Minibinder edits against TsaE

The target is the tRNA threonylcarbamoyladenosine biosynthesis protein TsaE from Candidatus Cloacimonadota.

Target sequence: MTLTFELDSLEDTAAFARKLQPLLKRGDVICLSGDLGSGKTTFVQALGQALGIQEDIDSPSFVMLKEYHSGRLPLYHLDLYRIREPHELMDLGLFDIIENGVTAIEWPQIAEQLFPYQTLSLHFEYDGESRKLKVQGEEEYLVILKEYIQNKEI

Starting binder: MLIDYILKNEEVIEAFVTEKGDVFVKFKYKDYLIVIYWSAKKNYLLVEIAKNGKKVFRPEKDMTKEEFEKMTFEEFLEFLKSKGFYPLLR

This is the structural model for those sequences.
Amino acid sequence: MTLTFELDSLEDTAAFARKLQPLLKRGDVICLSGDLGSGKTTFVQALGQALGIQEDIDSPSFVMLKEYHSGRLPLYHLDLYRIREPHELMDLGLFDIIENGVTAIEWPQIAEQLFPYQTLSLHFEYDGESRKLKVQGEEEYLVILKEYIQNKEI
Amino acid sequence: MLIDYILKNEEVIEAFVTEKGDVFVKFKYKDYLIVIYWSAKKNYLLVEIAKNGKKVFRPEKDMTKEEFEKMTFEEFLEFLKSKGFYPLLR
């Protein structure tokens, strides 16, 4: 099952993050795919805001991992663009941190090989004017997510 | 013993040892996908068990390098049983 959303503004991205945030728990992994400039880091910033994180969130880029502890849940932000082999992920402490909070992974393809379960996958597409978000994950989780997002916030 | 048994006898999808001595194995066993991760830094064993893409069970145990190296596959299954996971023992 794939859910599709249009994120035509920063407010659309923020609204999606606010609706997703209450469903997240320690141990959740969010895989963020899409080309450069497609909205991945913008989403993580919006998610951090929804979690109540007070620090400025920017791309981990060269350092590959950044941690944020001031919100409702710890947020681990990874950028795996430079990673070439799965074993390099252990040096970043991937399996050591997952149960400590929520892990958001940009350029996730090499890490997806290591998980025995379906992660929450957010694929960002940009067509020059608007952004689309394609969401995949565990079917039960997606059914709940669809109901929450289609129903208005309380 | 555990890892050598798995490499010889099970359908291994991914396996490696890091420069720091961490051990990772992902393998298929019956209808499950199982990840075994032993952390050299933290001296603990983590096991992640999934079926049909869904998390099922995630036991962990403090375990020294010597204890991990001596662990047999039978002891691994008994560990899972001791944590309440019985389906692999049928």

Every structure and binding outcome here is computed, and none has been measured.

Trial 1. The binder bearing V to T at position 17 and E to R at position 60 is predicted to stick to the target better than the starting design. Neither original residue holds a steady contact. Now binder T17 grazes target H87, and R60 forms a salt bridge with target E99. Offering a positive charge to that acid is the likelier benefit, though the edits are not separated. Both carry forward, and this design becomes the incumbent.

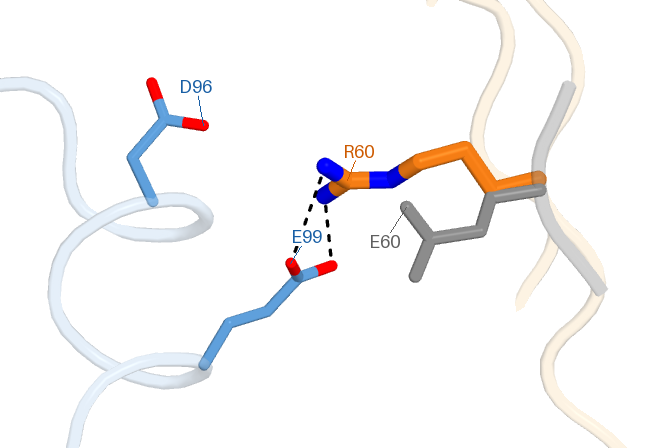
E to R at position 60 beside target D96 and E99, with the old side chain gray, the new one orange and target residues blue. Each close-up shows one of several predicted models, with close polar atoms joined by dashes; the text goes by what most predictions agree on, which may be fewer bonds.

Trial 2. Adding K to R at position 26 and K to E at position 55 should make binding far weaker. Binder K26 hydrogen-bonds to the backbone of target Q113 and F115, while K55 bonds to the backbone of target G27 and rests against Y117. The variant cannot be placed reliably. Arginine may fit the backbone site poorly, or glutamate may be repelled by nearby target acids. Both lysines stay.

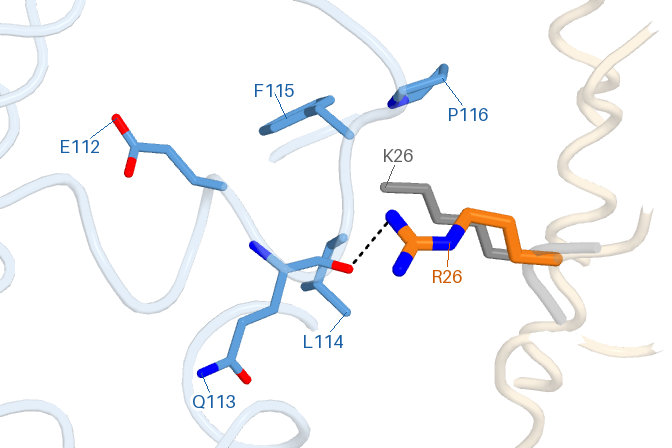
K to R at position 26, with target Q113, L114 and F115.

Trial 3. For the binder in complex with the target, G to Y at position 53 with R to Y at position 60 is predicted to reduce affinity sharply. Binder G53 shares a backbone hydrogen bond with target Q118, in a loop that may need glycine's flexibility. Tyrosine also cannot reproduce R60's salt bridge to target E99. No dependable pose emerges to distinguish these explanations, and both edits are dropped.

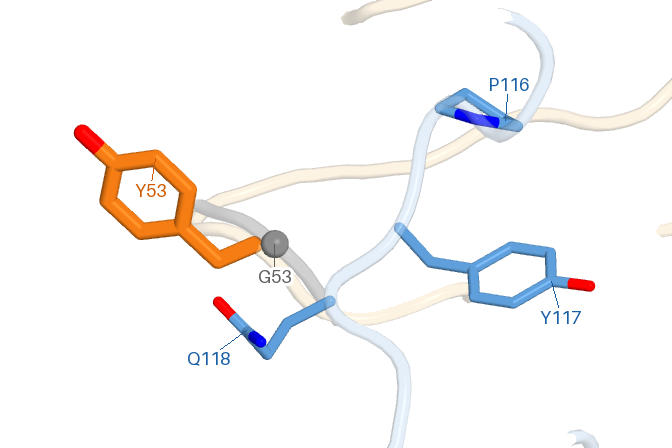
G to Y at position 53, overlaid on the incumbent's pose near target P116, Y117 and Q118.

Trial 4. In the event of L to V at position 33, affinity will probably stay about the same. Either side chain sits against target P116, suggesting that a shorter hydrophobic group suffices for this contact with the proline ring. The incumbent keeps L33.

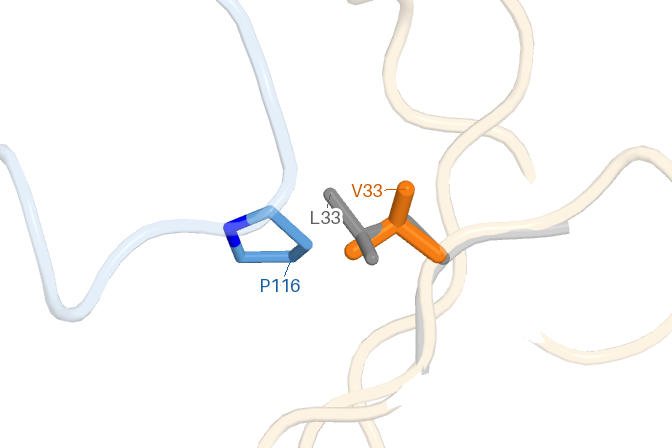
L to V at position 33, with target P116.

Trial 5. With F to L at position 24 in place, the binder is expected to underperform the incumbent. Binder F24 lies against target F95 and L114. Leucine keeps both partners and adds target M90, so the contacts alone do not explain the decline. A flat aromatic ring may fill this hydrophobic patch better. F24 stays.

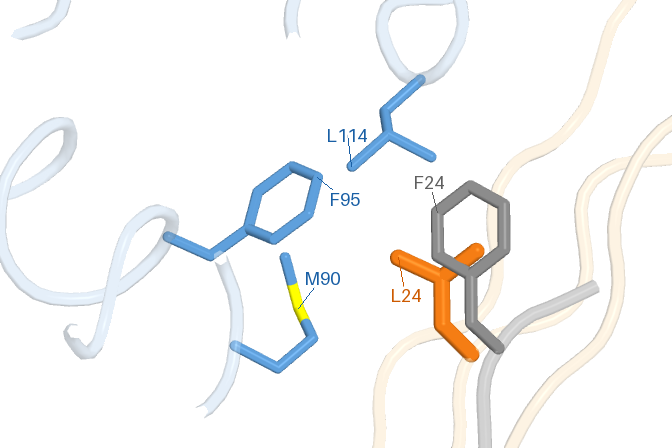
F to L at position 24, with target M90, F95 and L114.

Trial 6. The binder bearing T to I at position 18 and F to N at position 24 is predicted to stick far worse than the incumbent, and its placement is uncertain. Binder T18 normally meets target M90. Putting a polar amide against target F95 and L114 is plausibly costly, although the bulkier I18 could also crowd its site. Neither edit is kept.

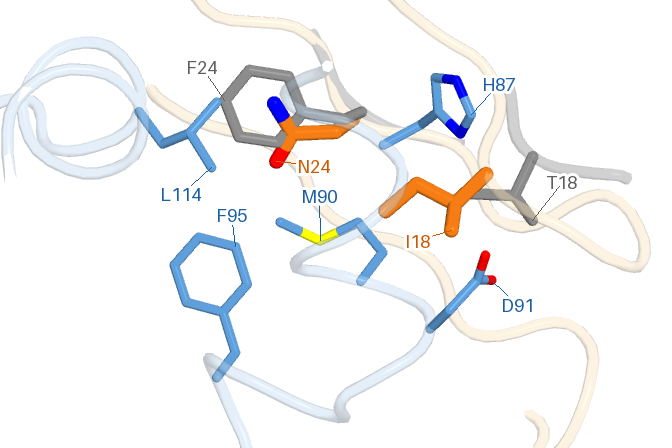
T to I at position 18 and F to N at position 24, overlaid on the incumbent's pose near target M90, F95 and L114.

Trial 7. Adding Y to F at position 37 and E to D at position 48 should leave binding much the same. Binder F37 still meets target M90 and F95, and D48 still meets target P116 and Y117. Binder D22 comes close to the like-charged target D91. The preserved packing may explain the even result, and the incumbent stands.

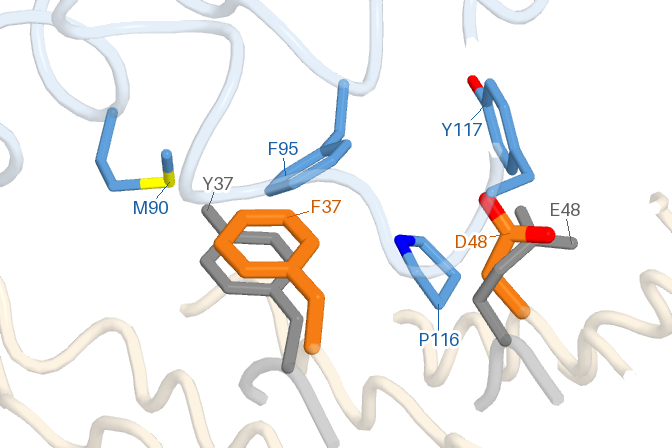
Y to F at position 37 and E to D at position 48, with target M90, F95, P116 and Y117.

Trial 8. In the complex, V to Y at position 35 with E to I at position 48 is modelled as a strongly affinity-reducing change. Binder V35 nestles against target P116, and E48 against P116 and Y117. The variant has no trustworthy pose. Tyrosine may be too large for valine's space, though branched isoleucine could also fit badly. Both edits are discarded.

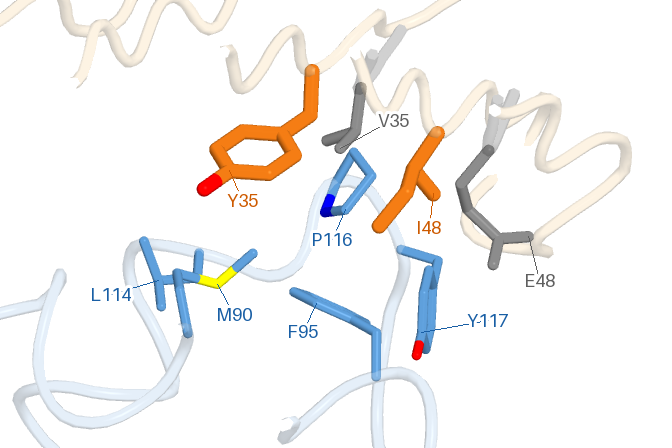
V to Y at position 35 and E to I at position 48, with target F95, L114, P116 and Y117.

Trial 9. In the event of T to V at position 17 and R to E at position 58, affinity will probably stay put. The light touch on target H87 disappears, as do binder R58's salt bridge to target E99 and binder E48's contact with target Y117. Binder R60 now leans on target E99, which may compensate. The incumbent is unchanged.

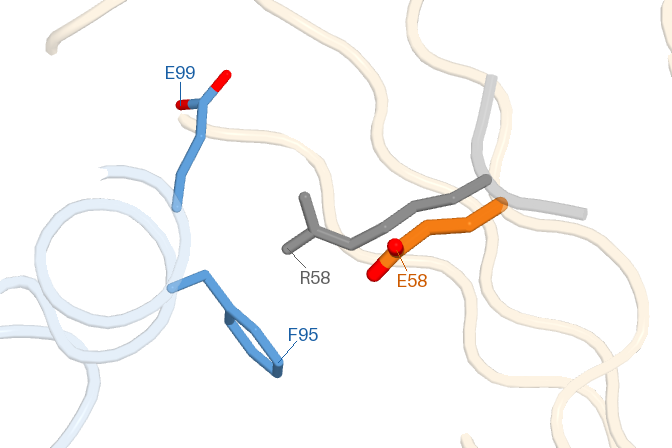
R to E at position 58, with target F95 and E99.

Trial 10. With F to Y at position 16 and G to P at position 53 in place, the binder is predicted to fall far short of the incumbent. Binder F16 sits among target P86, H87, M90 and L114, where a hydroxyl may be hard to bury. Proline restricts the backbone and lacks an amide hydrogen, so it could disrupt the bond to target Q118. Without a reliable pose, either remains possible. Neither edit advances.

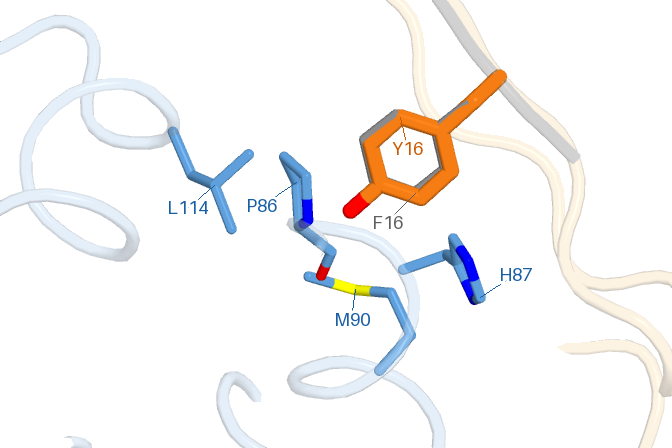
F to Y at position 16, overlaid on the incumbent's pose near target P86, H87, M90 and L114.

Trial 11. The binder bearing E to D at position 14 and V to S at position 35 is expected to stick far worse than the incumbent. No convincing bound arrangement emerges. Binder E14 only brushes target P86 and Q113, so suspicion falls more on small, polar serine replacing valine against target P116, though that edit is not isolated. Both are dropped.

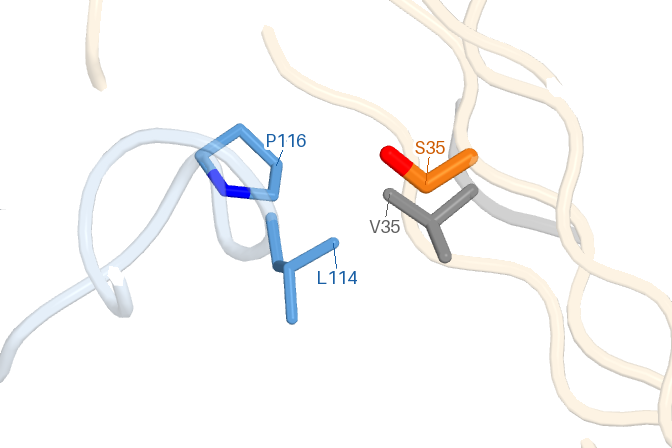
V to S at position 35, with target L114 and P116.

Trial 12. Adding Y to F at position 37 and R to Q at position 58 should make binding weaker. Binder F37 retains target M90 and F95, but Q58 loses the bridge to target E99. Binder E48 also leaves target Y117, and binder D22 approaches target D91. These costs may add up, since each appears in trial 7 or 9 without a net penalty. The incumbent stands.

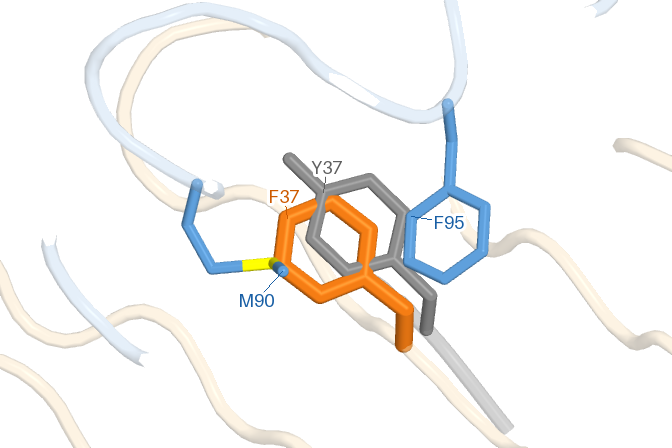
Y to F at position 37, with target M90 and F95.

Trial 13. For the complex, V to E at position 35 with R to D at position 58 is computed to reduce affinity greatly, leaving the pose unresolved. One acid replaces the valine against target P116, and another replaces the arginine paired with target E99. Since trial 9 tolerates an acid at 58, burying charge at 35 seems the larger problem. Neither edit is kept.

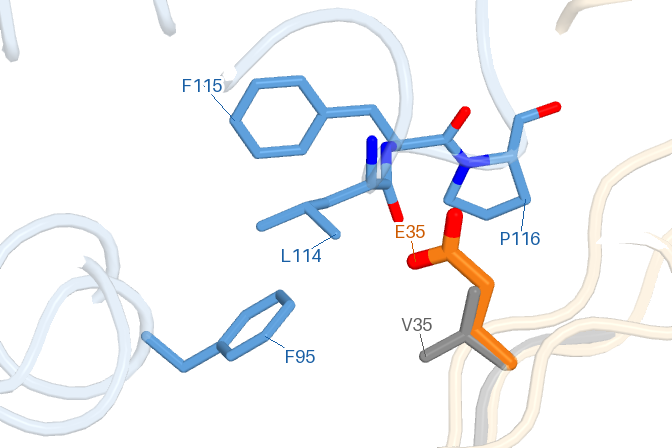
V to E at position 35, overlaid on the incumbent's pose near target F95, L114, F115 and P116.

Trial 14. In the event of E to M at position 48, predicted affinity increases. Binder M48 keeps glutamate's contacts with target P116 and Y117 and also reaches F95 and F115. A flexible, uncharged side chain seems to suit this hydrophobic surface better than an acid. Elsewhere, binder R58 gains a hydrogen bond to target Y117, while binder R60 loses its bridge to target E99. The variant becomes the incumbent.

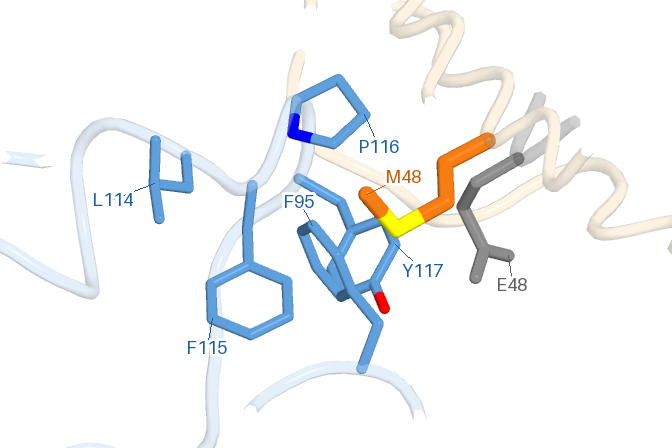
E to M at position 48, with target F95, F115, P116 and Y117.

Trial 15. With E to L at position 14 and R to Q at position 58 in place, the binder is predicted to outperform the incumbent. Binder L14 settles against target Q113, which E14 only skims. Binder Q58 gives up the bridge to target E99 and the hydrogen bond to Y117, but binder R60 regains its E99 bridge. Binder M48 loses target F115 and Y117. Leucine's packing and the restored bridge may outweigh the losses, though neither edit can be credited alone. Both are kept.

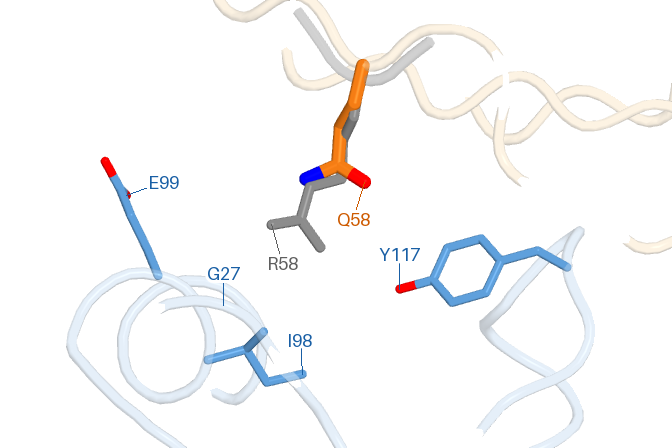
R to Q at position 58, with target G27, I98, E99 and Y117.

The best design is that of trial 15, carrying L14, T17, M48, Q58 and R60. It is predicted to bind far better than the start, and its interface is modelled with confidence.

Final binder: MLIDYILKNEEVILAFTTEKGDVFVKFKYKDYLIVIYWSAKKNYLLVMIAKNGKKVFQPRKDMTKEEFEKMTFEEFLEFLKSKGFYPLLR

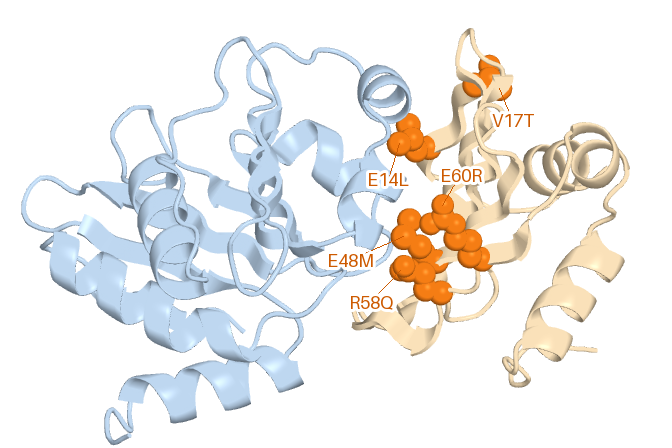
The final complex, with the target pale blue, the binder pale orange and side chains that differ from the start as orange spheres.

The predictions favor a largely hydrophobic sheet face over target M90, F95, L114 and P116. On the binder, that means phenylalanine at 16 and 24, an aromatic ring at 37, compact valine at 35, leucine or valine at 33, and methionine rather than an acid at 48. Leucine at 14 may usefully extend this face toward target Q113.

Around that core, the favored design keeps K26, G53 and K55 hydrogen-bonded to the target. Binder K42 and R60 meet the target's acidic D96 and E99 patch, and binder K54 pairs with target E140. Arginine at 58 appears dispensable in some combinations. Avoid leucine at 24. On the less certain evidence of paired edits, also avoid a polar residue at 24, bulky, polar or charged residues at 35, replacing G53, and changing K26 and K55 together.